# Shaping a nanobody against a nucleotidyltransferase domain

The starting design was a 125-residue nanobody seated against the strands and adjoining loops of a polymerase beta nucleotidyltransferase domain-containing protein from Sphingobacteriaceae. All structures and effects on binding described here were computed rather than measured.

Target sequence: MTDYLKIVKEIILKRVPLRDYSVFLFGSRARATNHDKSDIDVGVWGNAPLSKFLKSDLQDELDESIVPYKIDVIDFYKASDEFKAQALQKIEIWSLSKDSKLNSEASPKL

Starting nanobody: QVQLVESGGGSVQAGGSLRLSCAASGYVSDIYIMGWFRQAPGKEREGVAALLIVFGVTYYADSVKGRFTVSLDNAKNTVYLQMNSLKPEDTALYYCAALNSNNVRPFAEGSYNYWGQGTQVTVSA

In silico complex, binder last:
């Protein structure tokens, strides 16, 4: 059986600047409530918006892959606080940026 | 490999406030989330609050929303639980816990790898 999540993960982690952006699975597949044909929802979050050109190139490569499901790559930098709170209830972390560690200055204050 | 030490417990009258601390040491760079759990006598341990460190996102049990606040002092590797408007039903042994797994489920106590010894909070009527 083809592991489509592994293919999506490999494409995204290859193109996203992982030093600056964290990458995680959310939505029905992270909650284990998905059907076989459920969308794949991937969050990307850093201290700046993801480049529009990078996001477009990433989406094109995902669309050209053998993955038969809709793949939504969501930039959490611009997402509303309500959306973030709901989406982050259950996630699977694929990569953490250098600024996301416990003793990192990237941890929010306030 | 990670040690967690809670402090700040004590006795207080209803309506009072306490601040709990959880100091983390050892290999702390791999901790994704820190949580607070509590266990009252004769009851199962339950999640109270959690902080997803990478994003600063906080989670609260419905019973404590608006009264408790979790925060991080990253320089000290210490998570705090500010408890305001305390009620007798908040009386419990409070545990700090930490998780270094990719699967973030803030109140699933079985997923937490590291636990402190607990600090007692007693709220009298």
């Amino acid at each position: 059986m083809t592991d489509y999540l592994k293919i999506v993960k490999e494409i995204i982690l290859k193109r996203v600047p992982l030093r600056d952006y964290s990458v995680f699975l959310f939505g029905s597949r992270a909650r284990a409530t998905n059907h076989d044909k459920s969308d794949i929802d991937v969050g990307v979050w850093g201290n700046a918006p993801l480049s529009k050109f990078l996001k477009s190139d990433l989406q094109d490569e995902l669309d050209e892959s053998i993955v038969p499901y809709k793949i939504d790559v969501i930039d959490f930098y611009k997402a509303s606080d309500e959306f973030k709170a709901q989406a982050l209830q259950k996630i699977e972390i694929w990569s953490l940026s250098k600024d996301s560690k416990l003793n990192s200055e990237a941890s929010p204050k306030l | 490999q990670v040690q967690l030490v809670e402090s700040g417990g004590g006795s207080v009258q209803a309506g009072g406030s306490l601040r709990l601390s959880c100091a983390a040491s050892g290999y702390v760079s791999d901790i994704y989330i820190m949580g607070w759990f509590r266990q009252a006598p004769g009851k199962e341990r339950e999640g109270v609050a959690a902080l997803l460190i990478v994003f600063g996102v906080t989670y609260y049990a419905d019973s404590v929303k608006g009264r408790f606040t979790v925060s991080l002092d990253n320089a000290k590797n210490t998570v705090y639980l500010q408890m305001n408007s305390l009620k007798p039903e908040d009386t419990a042994l409070y545990y700090c816990a930490a998780l270094n797994s990719n699967n973030v489920r803030p109140f699933a106590e079985g997923s937490y790898n590291y636990w402190g010894q607990g600090t007692q909070v007693t709220v009298s009527a």

Numbering runs sequentially along each chain, without an antibody scheme. In the binder's CDR2 loop, F55 rested against target S22, F24 and W45, while Y59 hydrogen-bonded to the backbone of target L88. In CDR3, N102 and V104 formed backbone hydrogen bonds with target I93 and I91, and R105 lay beside target K90. From CDR1, Y32 covered target I93 and L96.

## The CDR2 tip and the CDR3 edge

Round 1 tried V54P, which left predicted binding about the same. Valine had touched target L96 and S100, whereas proline kept only L96. The starting sequence remained the working design.

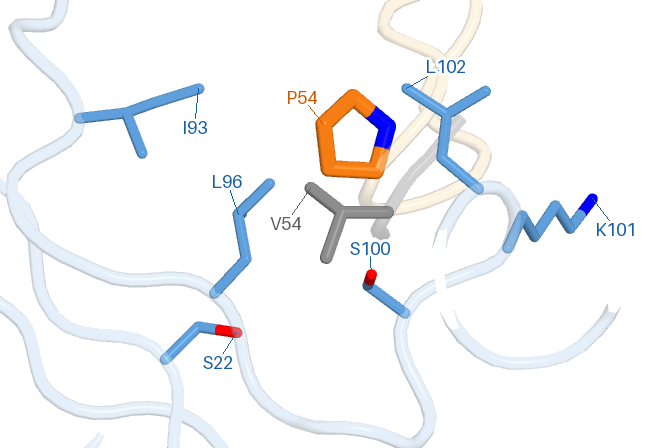
V54P near target I93, L96 and S100, with the old side chain gray, the new one orange and target residues blue. In every panel, a dashed line is a polar contact in that particular model; the text follows the consensus of the predictions, so the two can differ.

In round 2, I31K/F55V/R105L was strongly disfavored by the calculation. The variant could not be placed reliably, so its contacts were unknown. Shrinking binder F55 may have left a gap beside target F24 and W45, but the three changes were not separated.

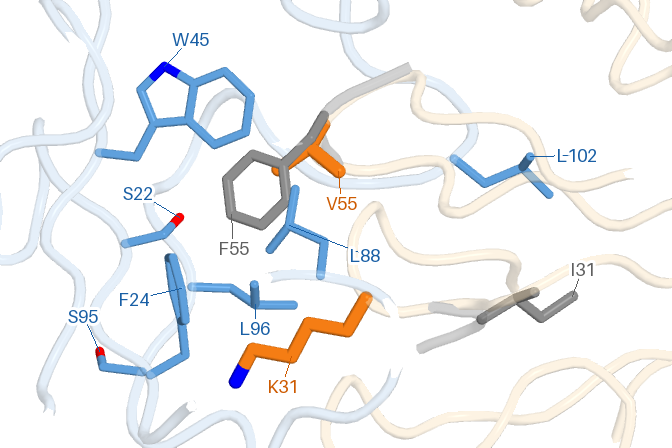
F55V and I31K laid onto the earlier pose, near target F24, W45 and L102.

Round 3, S29G/R105E/P106I, was strongly favored by the calculation and became the working design. Glutamate replaced a positive charge next to target K90 and formed a salt bridge with it. Isoleucine, which has the amide hydrogen that proline lacks, made a backbone hydrogen bond to target Q89. Binder G29 only grazed the target. The pose also shifted, bringing binder L52 against target L88 and moving the hydrogen bond of binder Y59 to the backbone of target A85. Both CDR3 changes plausibly helped, though neither was made alone.

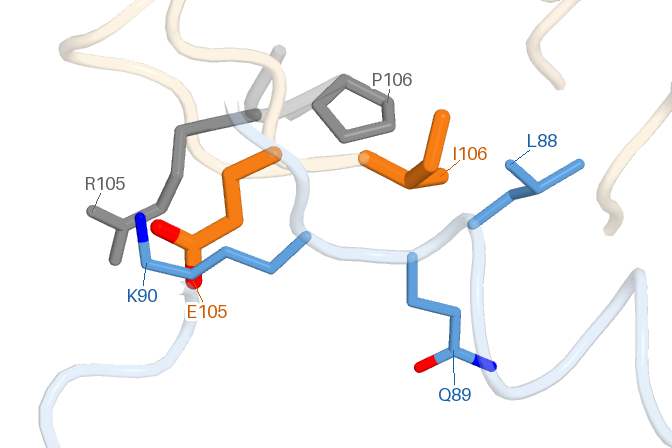
R105E and P106I beside target L88, Q89 and K90.

## CDR1 and CDR2 beside the target's C-terminal loops

V28T, in round 4, was predicted to be tolerated without benefit and was not kept. Valine had made no lasting contact, and threonine merely brushed target L102 and N103.

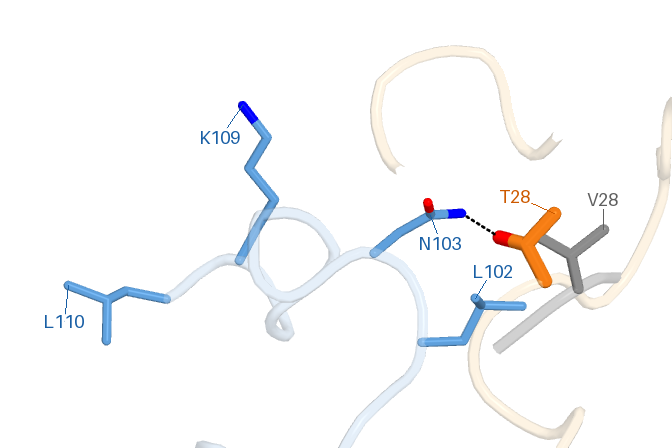
V28T near target L102, N103, K109 and L110.

Round 5 introduced I53M, leaving the nanobody about as likely to bind, by the model. Isoleucine had skimmed target L102, and the longer methionine added only glancing contacts with target K101 and P108. Isoleucine stayed.

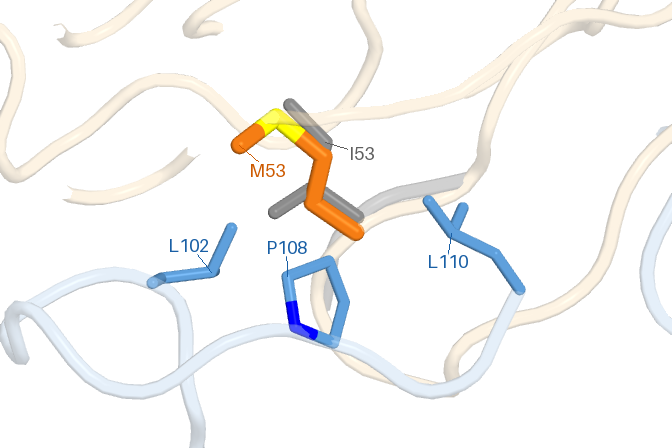
I53M with target L102, P108 and L110.

Round 6 repeated V54P, which was now predicted to be advantageous and was carried forward. In this background valine touched only target L96, while proline reached S100 as well. Its rigid ring may have suited the shifted pose, illustrating how the value of a change can depend on the rest of the design.

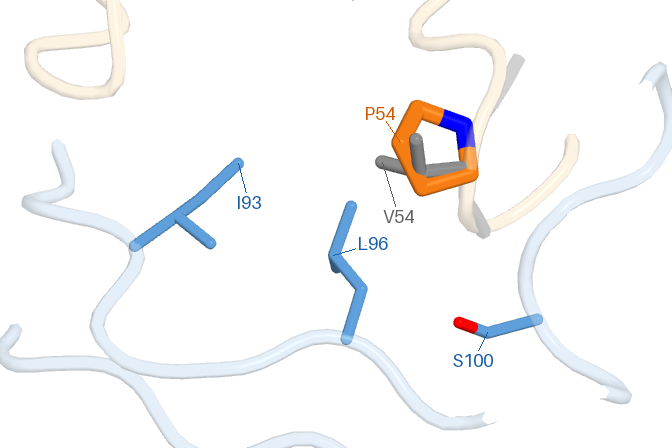
V54P beside target I93, L96 and S100.

## Along the target strand from K90 to I93

Round 7, P54V/E105N/I106R, gave what was expected to be a much weaker binder. Valine lost the contact with target S100, and asparagine removed the negative charge beside target K90. Arginine kept the backbone bond to target Q89 and added another hydrogen bond there, but its positive charge may have been unwelcome so near the lysine.

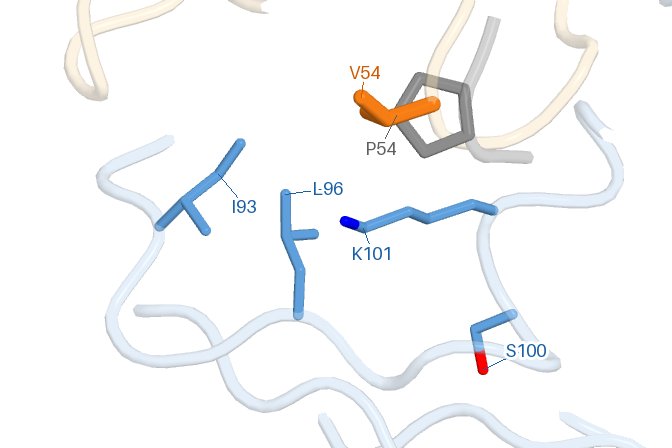
P54V among target I93, L96, S100 and K101.

In round 8, Y32S/N102Y/E105N was predicted to be severely damaging. The small serine gave up the contacts of binder Y32 with target I93 and L96, and the pose moved. Binder Y102 preserved the backbone bond to target I93, while binder N105 still touched target K90. Lost nonpolar contact and lost charge could both have contributed.

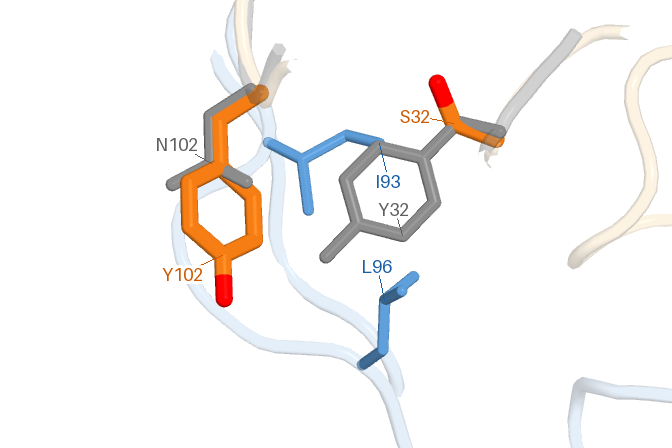
N102Y and Y32S beside target I93 and L96.

## The CDR1 rim, the aromatic patch and target K90

Round 9 tested I31T, which the calculation neither favored nor disfavored. Neither side chain held a stable contact with the target, and the change was dropped.

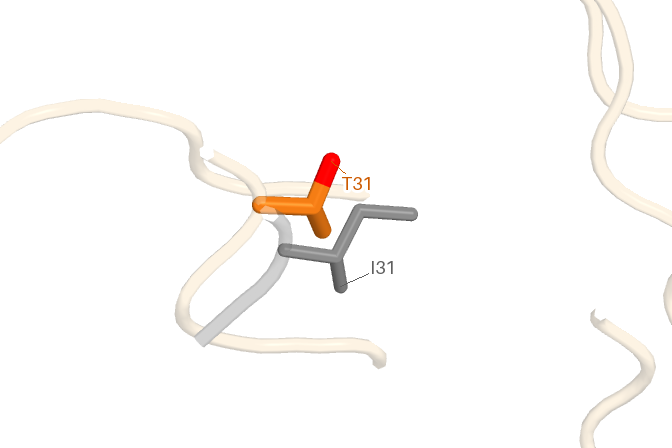
I31T, with no target residue close enough to be drawn.

With V28I/F55Y/Y59M in round 10, the nanobody was far less likely to bind, by the model. Binder F55 had nestled among target S22, F24, W45, L88 and L96. Tyrosine hydrogen-bonded to target S22 and the W45 backbone but left F24 and both leucines. Methionine lost the bond from binder Y59 to target A85. Gains in CDR1, including binder I28 against target L102 and a salt bridge from binder D30 to target K101, did not compensate. The new polar contacts seemed a poor exchange for the original fit of CDR2.

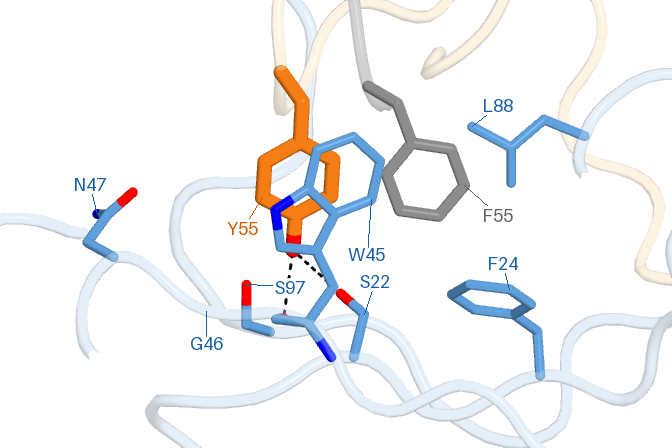
F55Y near target S22, F24, W45, G46 and L88.

Round 11 made E105N alone, and it was disfavored by the calculation. Both side chains lay against target K90, but only glutamate offered an opposite charge. Electrostatic attraction was therefore the likely difference, although the salt bridge did not appear in every model of the working design. This change probably explained part of the larger losses in rounds 7 and 8.

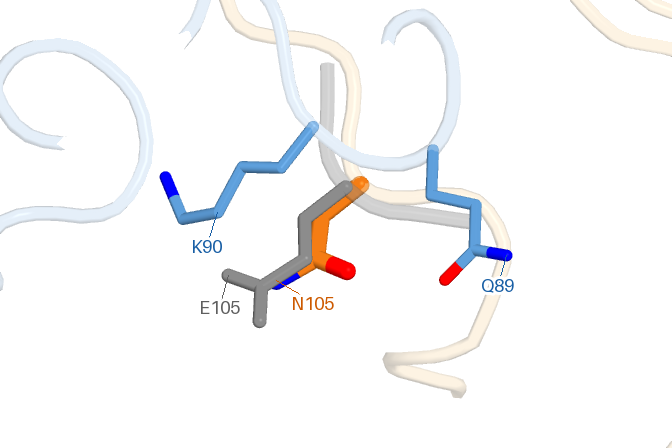
E105N beside target Q89 and K90.

Round 12 combined P54T/N102W/E105Y and was predicted to be highly damaging. No dependable pose emerged to explain why. The changes had replaced residues touching target L96, I93 and K90 all at once, again removing the negative charge.

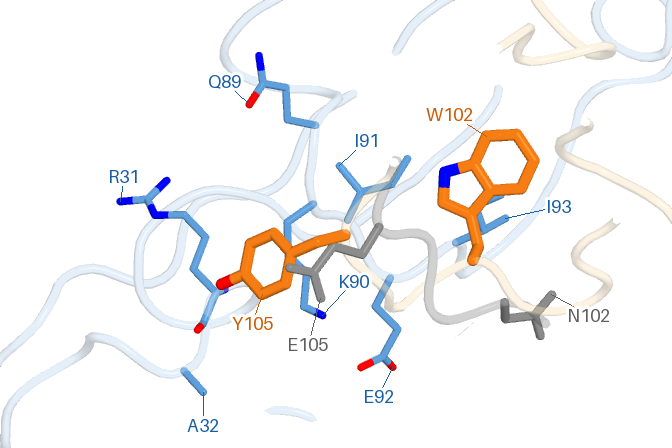
N102W and E105Y laid onto the earlier pose, along target Q89 to I93.

F55M/Y59V/E105H, in round 13, was expected to make a far weaker binder. In a shifted pose, methionine retained target F24 and W45 but lost S22, L88 and L96. Valine lacked the hydrogen bond to target A85, and histidine met target K90 without a negative charge. Any of these losses might have mattered.

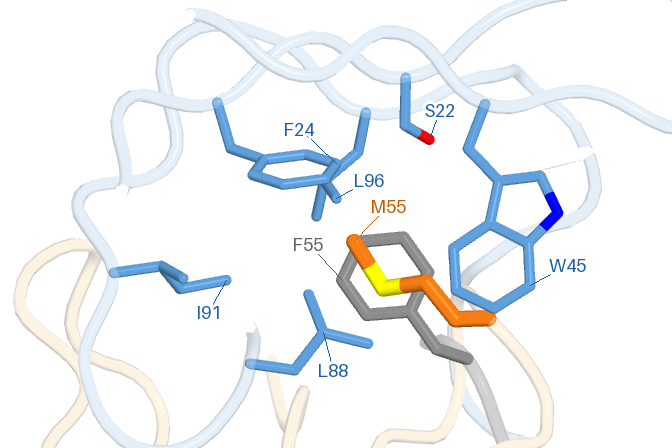
F55M among target S22, F24, W45, L88 and L96.

## Around target E92, I93 and L96

Round 14, V28Y/G56F/N103H, was predicted to be tolerated but brought no advantage and was set aside. Binder H103 turned a faint contact with target E92 into a hydrogen bond, binder F56 reached target N103, and binder Y28 stayed free. Extra contacts alone did not improve the prediction.

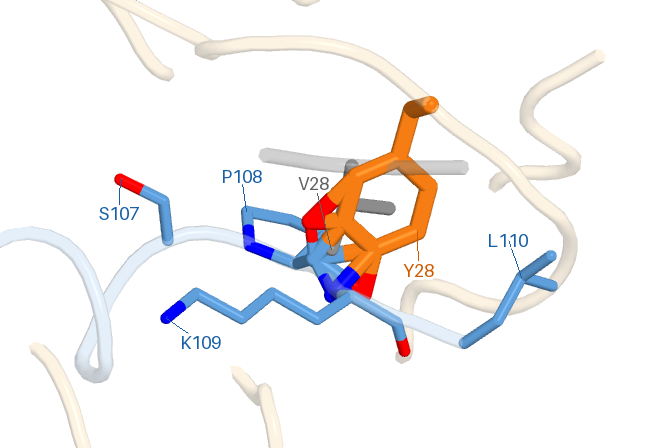
V28Y with target S107, P108, K109 and L110.

In round 15, V28L/P54Y/N103R made binding less likely, by the model. Leucine reached target K109 and arginine formed a salt bridge with target E92, while tyrosine kept target L96 but lost S100. Giving up the proline was a plausible cause, consistent with round 6.

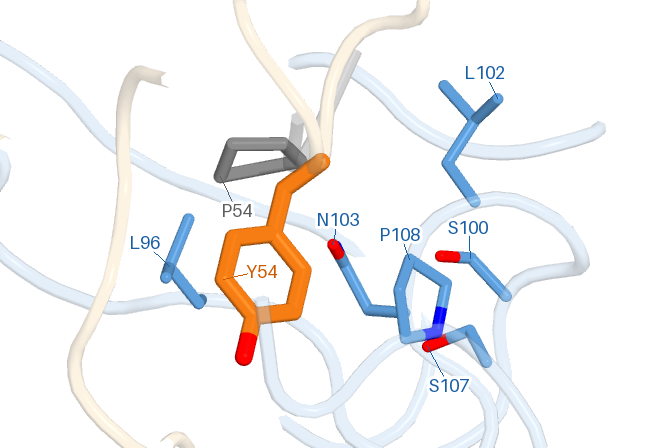
P54Y near target L96, S100, L102 and N103.

Round 16, Y32I/M34I/N100D, was favored by the calculation and was adopted. Binder I32 kept target I93 but released L96, binder I34 grazed target L102, and binder D100 made no persistent contact. Elsewhere, binder V57 settled against target L88. These contacts did not clearly explain the gain.

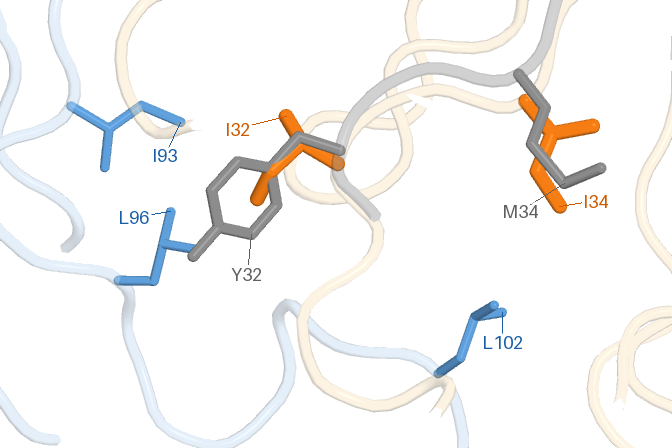
Y32I and M34I near target I93, L96 and L102.

## The assembled interface

The best design came from round 16 and carried S29G/Y32I/M34I/V54P/N100D/R105E/P106I. It was expected to be a much stronger binder than the starting nanobody, and its interface was modelled with confidence.

Final nanobody: QVQLVESGGGSVQAGGSLRLSCAASGYVGDIIIIGWFRQAPGKEREGVAALLIPFGVTYYADSVKGRFTVSLDNAKNTVYLQMNSLKPEDTALYYCAALDSNNVEIFAEGSYNYWGQGTQVTVSA

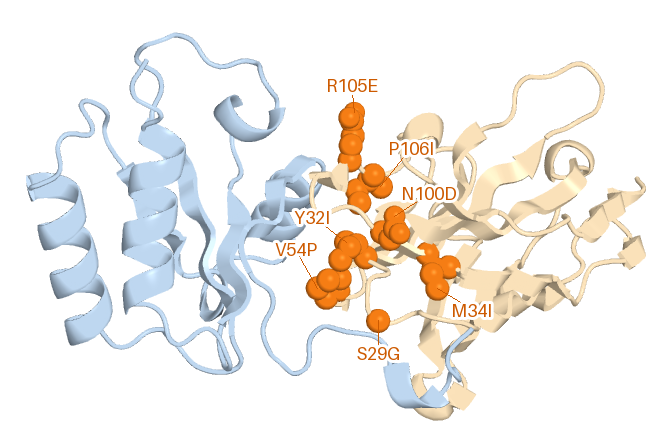
The final complex, with the target pale blue, the binder pale orange and side chains that differ from the start as orange spheres.

The predictions favored a CDR3 whose backbone paired with target I93, I91 and Q89 through binder positions 102, 104 and 106, with a residue able to donate a backbone hydrogen bond at 106. The side-chain preferences best supported by single changes were glutamate at 105, facing target K90, and, in the shifted pose, proline at 54 against target L96 and S100.

Evidence from combined changes pointed to phenylalanine at binder 55 for the target's F24 and W45 patch, tyrosine at 59 for the backbone of target A85, and a sizeable hydrophobic residue at 32 over target I93. The calculations disfavored designs that lost the negative charge at 105, replaced the CDR2 aromatics or put serine at 32. Added contacts with target E92 or the C-terminal tail brought no evident predicted gain and were no substitute for this central set.